Side-chain substitutions in a minibinder against a DUF1643 domain-containing protein

The target is a DUF1643 domain-containing protein, possibly a single domain of it. Its site consists mostly of loops, with a short helical stretch.

Target sequence: MKQGAVFDSEKKYRYLLTRKWDLTLPKLLYIMLNPSTANEVLEDQTSRQCLYFANKFKYGSLEVVNLYSLISTNPKRLKESLIDPVGPETDKYIVEAALRADRVVIAWGEKHFFNKRDKQVMELLRSERIGLFCLKKAKSGQPRHPSRLGHDINELINFE

The binder has 68 residues and faces the site mainly with its β-strands.

Starting binder sequence: MTDEEIIELLKEEAKRRGIEVKEIDIILDFGEVKMISFESKEGDIYRGFFDVKEEKITDINLYKKAER

Modelled complex:
């Protein structure tokens, strides 16, 4: 499996994660909330679930982008800075990854977005004519995060 | 501690600092701290910081003043 990540020059933002294992199969994009780790390695439950569903649905690679690209940093620096948690290149990486993907899965979880960040990204993707799928909807209508989903999900569903 | 409990701690701490929380924008988990972005009644955007180990709000900082 080939692994990769794209950061800004100061390593404050992780814009993209890439995992490839069979380039003859389609490419899957996950759009999630924010990076859970500061490196290019996905060793958590989220990584295992994303890989599980990609393989189950016959994809050969996955990419991950996030609504907020800010990675974990020194807590003191985080508190003292006016750093934008979204990140200046985040929308660019979301759109470019979505355009190269064969399927786009939104999976940022059940969160309250008063700033409408979720809706901003959905509208951006709609303006590019990109169809959105999810693994499962929460009761609120929001797309569930993969980490707590059962393996009895048999298909990606249209989000809208 | 649940996100709902953290929000209540934030509202209490904000009130002690003279800030009335109107809306919570997002809670982001950075491991040792959680950052709570919120809007005050005046429309200012603030960032509260929840220390996961100490289970308390340690900071509330102005991020962006409302436009007039």
């Amino acid at each position: 499996m080939k692994q990769g990540a794209v950061f800004d020059s100061e390593k404050k933002y992780r814009y993209l994660l890439t995992r490839k294992w069979d380039l003859t199969l389609p490419k899957l994009l996950y759009i999630m909330l924010n990076p859970s780790t500061a490196n290019e390695v996905l060793e958590d439950q989220t990584s295992r679930q994303c890989l599980y569903f990609a393989n189950k649905f016959k994809y050969g690679s996955l990419e991950v982008v996030n609504l907020y690209s800010l990675i974990s940093t020194n807590p003191k620096r985080l508190k003292e800075s006016l750093i934008d948690p979204v990140g200046p290149e985040t929308d660019k990486y979301i759109v470019e990854a979505a355009l190269r993907a064969d399927r786009v899965v939104i999976a940022w979880g059940e969160k309250h977005f008063f700033n409408k960040r979720d809706k901003q990204v959905m509208e951006l993707l709609r303006s590019e004519r990109i169809g959105l799928f999810c693994l499962k909807k929460a009761k609120s209508g929001q797309p569930r995060h993969p980490s707590r989903l059962g393996h009895d999900i048999n298909e990606l569903i249209n989000f809208e | 501690m649940t996100d709902e409990e953290i929000i209540e701690l934030l509202k209490e701490e904000a009130k002690r600092r003279g800030i009335e929380v109107k809306e919570i924008d997002i809670i982001l988990d950075f491991g040792e701290v959680k950052m709570i972005s919120f809007e005050s009644k005046e429309g200012d955007i603030y960032r509260g910081f929840f220390d996961v180990k100490e289970e308390k709000i340690t900071d509330i900082n102005l991020y962006k003043k409302a436009e007039r």

All structures and effects described here are computed, not measured by experiment. Each mutant is made from, and compared with, the best design so far, called the parent sequence. Substitutions always refer to the binder.

The first mutant, E23M, replaces a strand 1 glutamate that rests against target F114. The binder with E23M is predicted to roughly match the parent sequence, which is retained. The methionine finds no lasting partner, suggesting that the original contact contributes little.

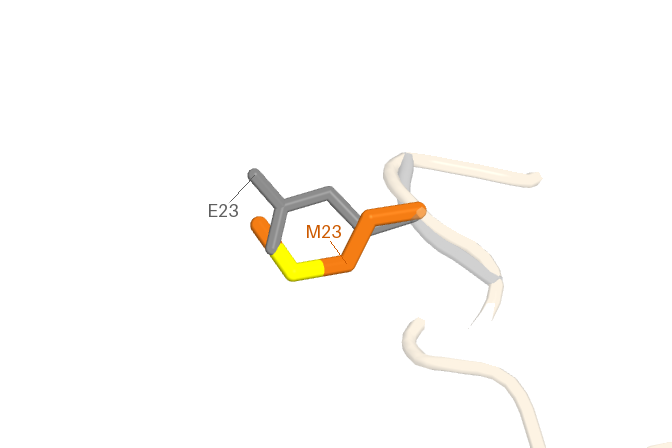
E23M with the old binder overlaid on the new pose, the old side chain gray and the new one orange; target residues, blue in close-ups, are too distant to be drawn here. The close-ups each come from a single predicted structure, whose polar contacts are dashed; the description keeps to bonds found in a majority of the models.

Y63F removes the hydroxyl from a strand 4 tyrosine that lies against target L82. For this variant, the modelled interface binds about as well as before, and the substitution is not kept. The phenylalanine touches target L82 and I83, while binder F30 loses its backbone hydrogen bond to target S72. The gain and loss may offset each other.

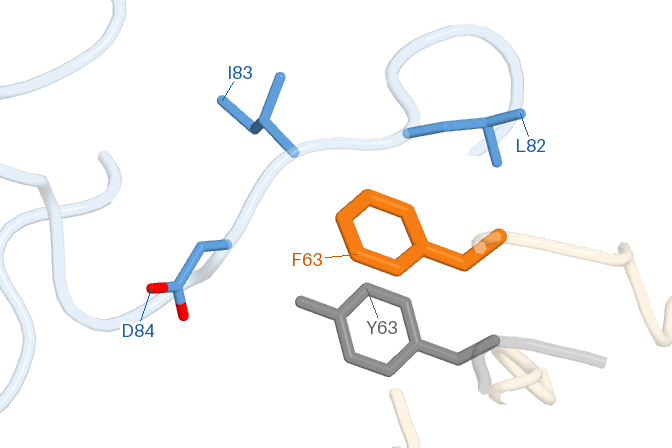
Y63F beside target L82, I83 and D84.

I26V+R47H+Y63K alters strands 1, 3 and 4. Beforehand, binder I26 touches target Y68 and F113, binder R47 hydrogen-bonds to the backbone of target I83, and binder Y63 lies against target L82. Here the combination raises predicted binding and becomes the parent sequence. The valine keeps target Y68, the histidine meets target P85, and the lysine takes over the bond to target I83. Binder E39 also gains a salt bridge with target K116. The rearranged polar contacts may help, but no single substitution can be credited.

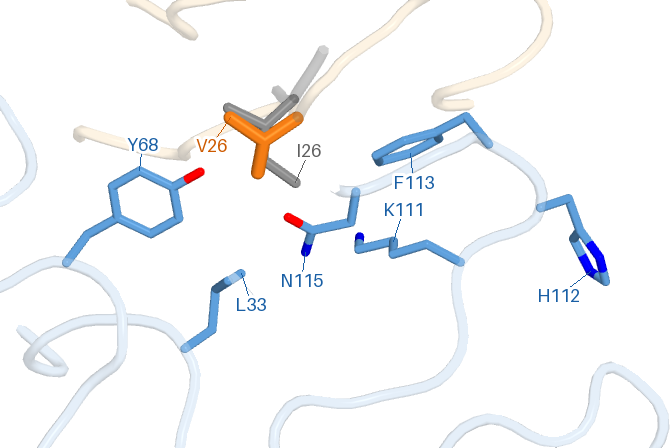
I26V among target L33, Y68, K111, H112, F113 and N115.

D59H replaces a strand 4 aspartate that both lies against target K79 and forms a salt bridge with it. Modelled in complex with the target, the variant is seemingly a weaker binder and is set aside. The histidine still touches the lysine but carries no negative charge, so the missing salt bridge is the likely cost.

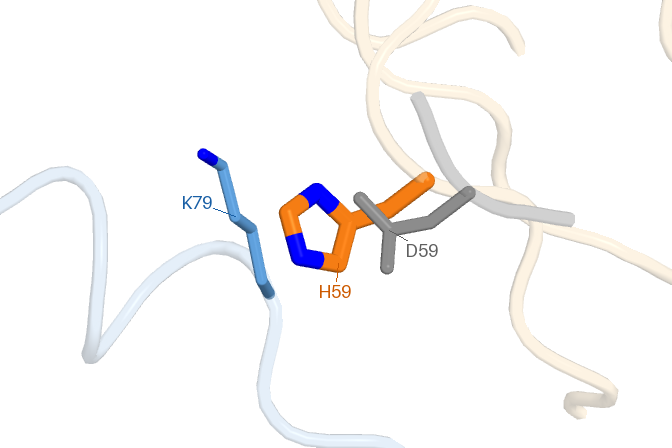
D59H beside target K79.

S37I changes a strand 2 serine that has no consistent contact with the target. Introduced into this binder, it is a predicted improvement for binding and joins the parent sequence. The isoleucine reaches target P85, and binder K63 gains a hydrogen bond to the backbone of target S81. A branched, nonpolar side chain suits a strand and probably covers the proline ring as serine cannot.

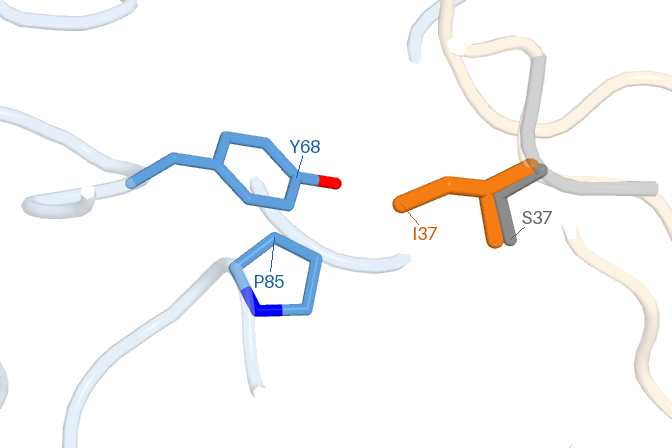
S37I with target Y68 and P85.

V26F puts an aromatic ring in place of the strand 1 valine, which now sits against target L33 and Y68. The prediction is for worse binding, so the valine stays. The ring keeps those partners and adds target L67, N115, R117 and D118, while neighbouring binder residues gain hydrogen bonds. These gains do not explain the result, although crowding a bulky ring against polar and charged groups may carry a cost.

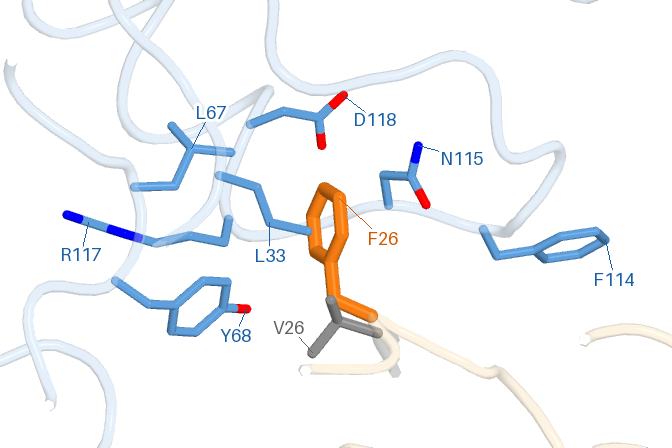
V26F among target L33, L67, Y68, F114, N115, R117 and D118.

I24F+F49Y+D59M changes residues that contact, respectively, target F113, target L78 and K79, and target K79 through a salt bridge. This binder is expected to underperform the parent sequence and is dropped. The new phenylalanine and tyrosine keep their positions' partners and add hydrogen bonds to the backbones of target F114 and L78. However, the methionine cannot form the salt bridge, and binder I37 leaves target P85. Loss of the charge pair would agree with D59H, though its share is not isolated.

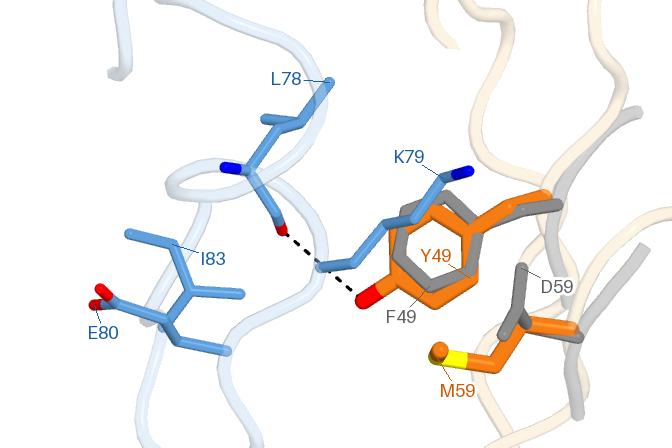
F49Y and D59M with target L78, K79, E80 and I83.

K63Q replaces the strand 4 lysine, which now hydrogen-bonds to the backbones of target E80 and S81. For this variant, computed binding is essentially unchanged, and the lysine is retained. The glutamine touches target L82 and bonds to the backbone of target I83. Strand 1 gains backbone bonds to target K111 and F113, while binder M35 loses target P85. The target loop apparently accepts more than one arrangement of donors.

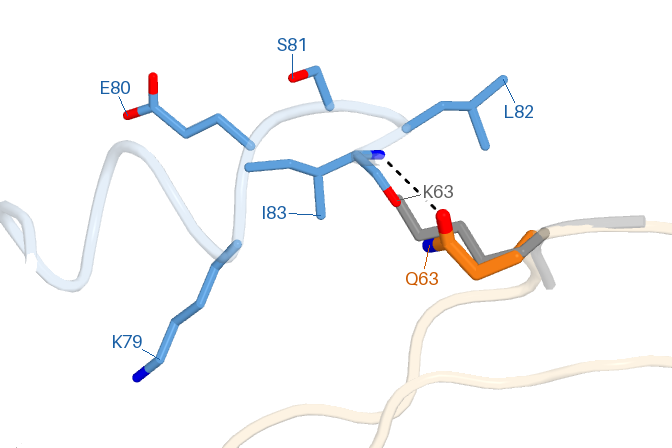
K63Q alongside target K79, E80, S81, L82 and I83.

F49D exchanges the strand 3 ring lying on target L78 and K79 for a short acid. Here the substitution sharply lowers predicted binding and is rejected. The aspartate hardly reaches either residue, and binder T58 and N61 lose their hydrogen bonds to target K79. New contacts elsewhere do not compensate. The ring probably covers the leucine and the lysine's hydrocarbon stem, holding the surrounding polar contacts in place.

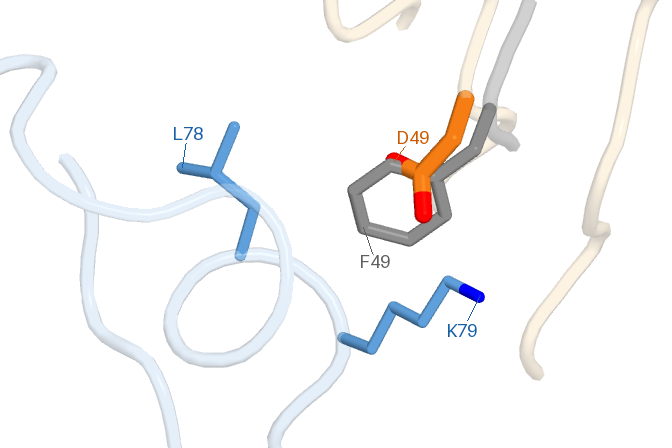
F49D with target L78 and K79.

In D25Q+V26Y+V33F, the outgoing aspartate touches target K116 and bonds to its backbone, binder V26 contacts target L33 and Y68, and binder V33 contacts target P75. The modelled variant appears to be a much weaker binder and is discarded. The glutamine only grazes target F114 and N115, the tyrosine keeps just target Y68, and the phenylalanine stays on target P75. Binder F30 loses its bond to target S72. Added bulk may disturb how the sheet sits, but the effects cannot be separated.

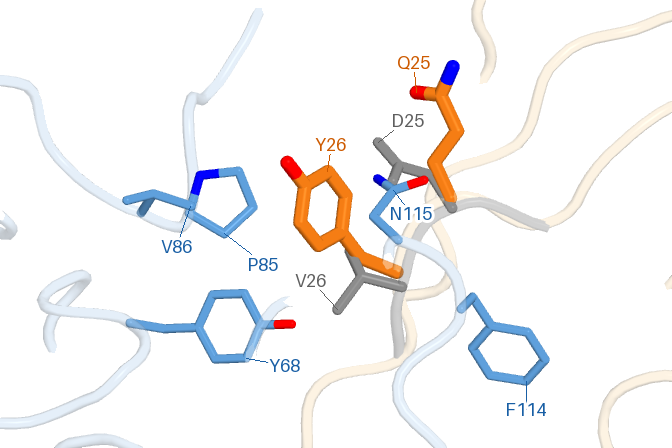
V26Y and D25Q with target Y68, P85, V86, F114 and N115, the old binder overlaid on the new pose.

E4N+F30D+N61H spans helix 1, a loop and strand 4. Binder E4 skims target F113, and binder N61 bonds to the backbone of target K79. Binder F30 nestles among target L70, I71, S72 and L78, with a backbone bond to the serine. Together, these substitutions are a large predicted setback for binding and are not kept. The aspartate turns to hydrogen bonds with target S72, T73 and N74, the histidine only brushes target P75 and S81, and the asparagine has no stable partner. Other contacts with target K79 and P85 also disappear. The new polar contacts probably cannot replace the lost nonpolar packing.

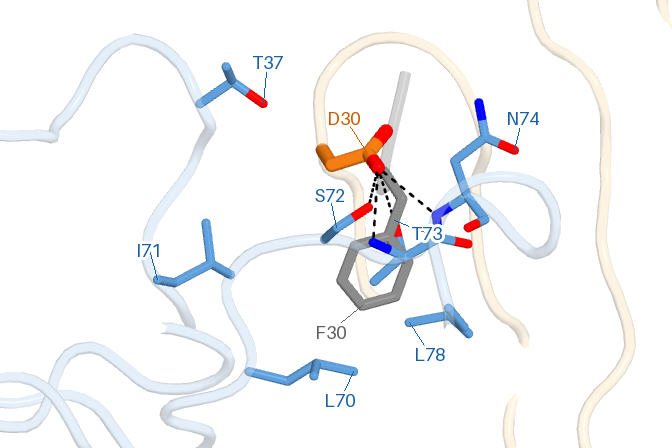
F30D among target T37, L70, I71, S72, T73, N74 and L78.

I7V+D25Q+E32A changes residues touching target F113, K116 and P75, respectively. This binder is predicted to perform about as well as the parent sequence, which stands. The valine has no persistent contact, and the glutamine and alanine make only glancing ones. The original contacts therefore seem dispensable, at least in this combination.

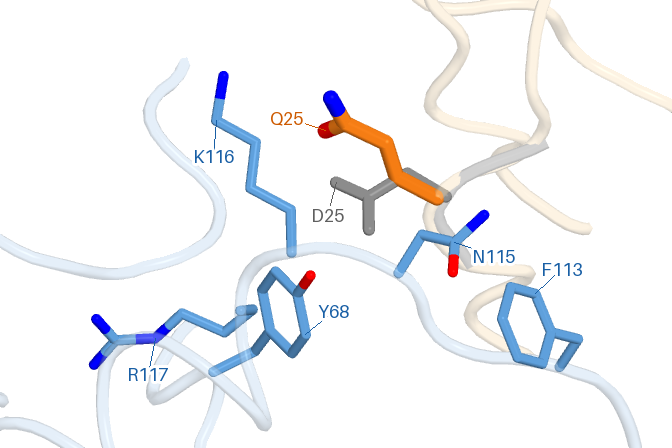
D25Q with target Y68, F113, N115, K116 and R117.

E32Q neutralizes a loop glutamate that leans on target P75. For this variant, the interface is expected to bind about the same, and the parent sequence is unchanged. The similarly shaped glutamine keeps the contact, suggesting that charge matters little here.

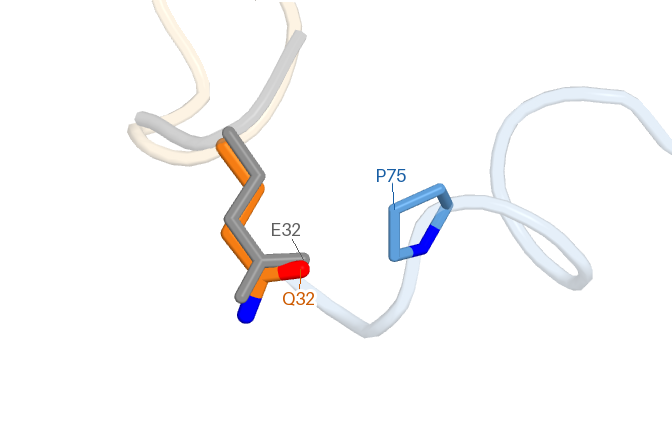
E32Q beside target P75.

R17K+D25Q+V26Y replaces a helix 1 arginine with no regular target contact, the aspartate on target K116, and the valine on target L33 and Y68. Here the combination greatly lowers computed binding and is dropped. The lysine remains unengaged, the glutamine loses the backbone bond, and the tyrosine extends to target N115 and R117. D25Q+V26Y is shared with an earlier mutant that fared similarly, which casts suspicion on that pair.

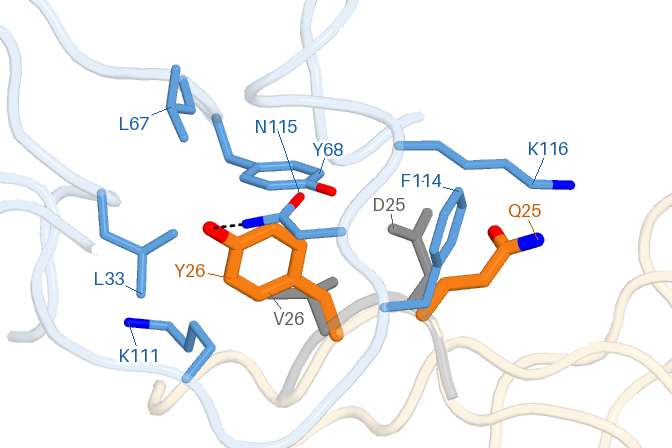
V26Y and D25Q among target L33, L67, Y68, K111, F114, N115 and K116.

E4K reverses the charge of the helix 1 glutamate that skims target F113. Modelled with the target, the variant seems no different as a binder and is not adopted. The lysine makes no sustained contact, consistent with a peripheral position.

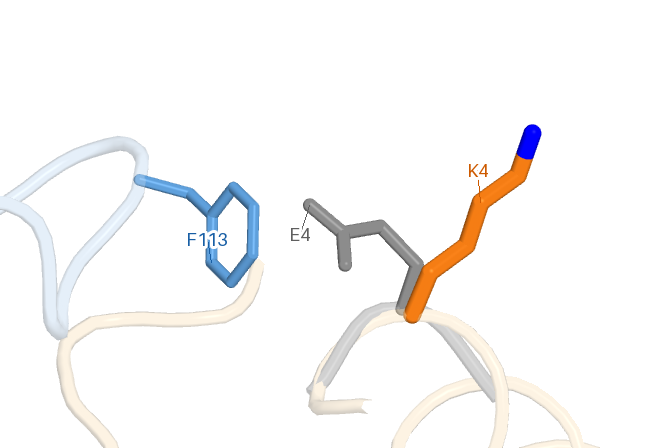
E4K near target F113.

F30T replaces the loop phenylalanine set among target L70, I71, S72 and L78. Introduced alone, it is a major predicted setback for binding, so the ring stays. The threonine reaches only target L78, and the backbone bond to target S72 is lost. Hydrogen bonds gained elsewhere do not make up for this, probably because threonine is too small to cover the patch.

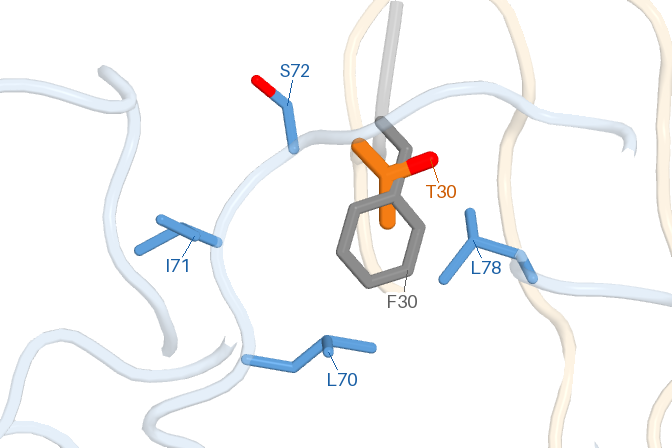
F30T with target L70, I71, S72 and L78.

V26Y alone enlarges the valine that contacts target L33 and Y68. The prediction is for worse binding, and the valine remains. The tyrosine adds target L67, K111, N115, R117 and D118, yet, as with phenylalanine, the ring may be too bulky for these polar surroundings. The decline is smaller than in the triple mutants containing V26Y, so their other substitutions probably contribute.

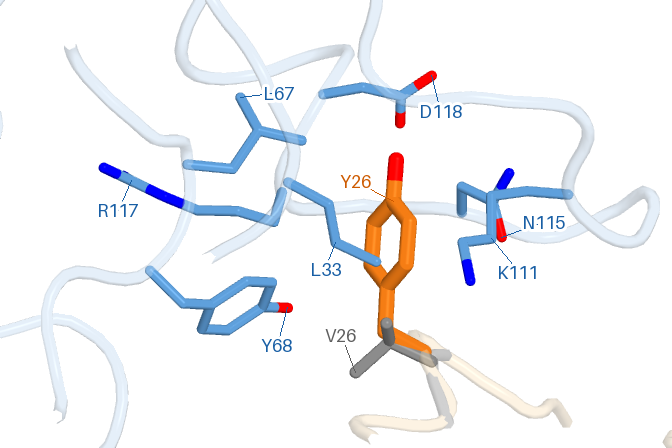
V26Y among target L33, L67, Y68, K111, N115, R117 and D118.

I24V shortens a strand 1 isoleucine lying against target F113. The binder with I24V is predicted to be about level with the parent sequence, which is retained. The valine keeps that contact and adds a backbone bond with target F114, so the missing methyl group appears dispensable.

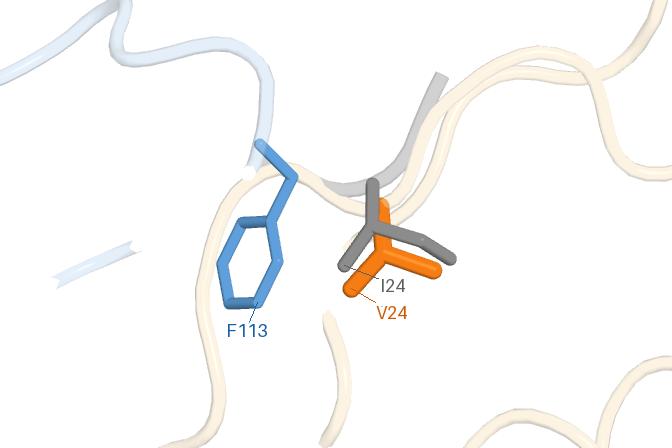
I24V beside target F113.

The best design overall carries I26V+S37I+R47H+Y63K. It is predicted to bind far better than the starting design, and its interface is modelled with confidence.

Final binder sequence: MTDEEIIELLKEEAKRRGIEVKEIDVILDFGEVKMIIFESKEGDIYHGFFDVKEEKITDINLKKKAER

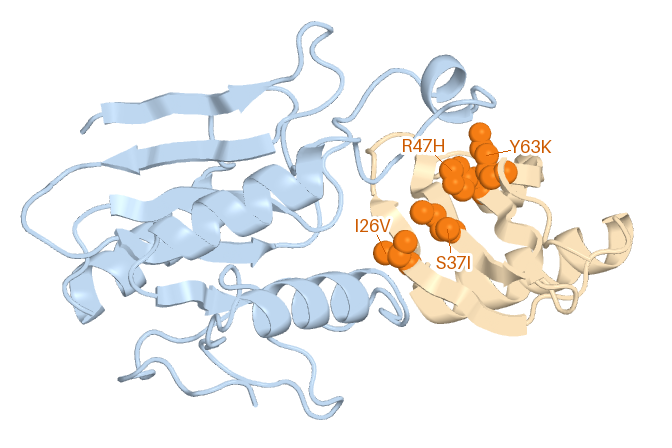
The final complex, with the target pale blue, the binder pale orange and the side chains that differ from the start as orange spheres.

Against this target, the predictions favor large nonpolar side chains at two anchors: binder F30 against target L70, I71 and L78, and binder F49 against target L78 and K79. They also favor an acid at binder position 59 to pair with target K79, a branched hydrophobic residue at position 37 over target P85, and a compact one at position 26 against target L33 and Y68. Binder H47 and K63 are supported only as a group with V26, and glutamine serves about equally at position 63. Binder positions 4, 23, 24 and 32 tolerate the single substitutions tried. The predictions argue against small polar replacements for either anchor, against removing the charge at position 59, and against an aromatic ring at position 26, even when it touches more of the target.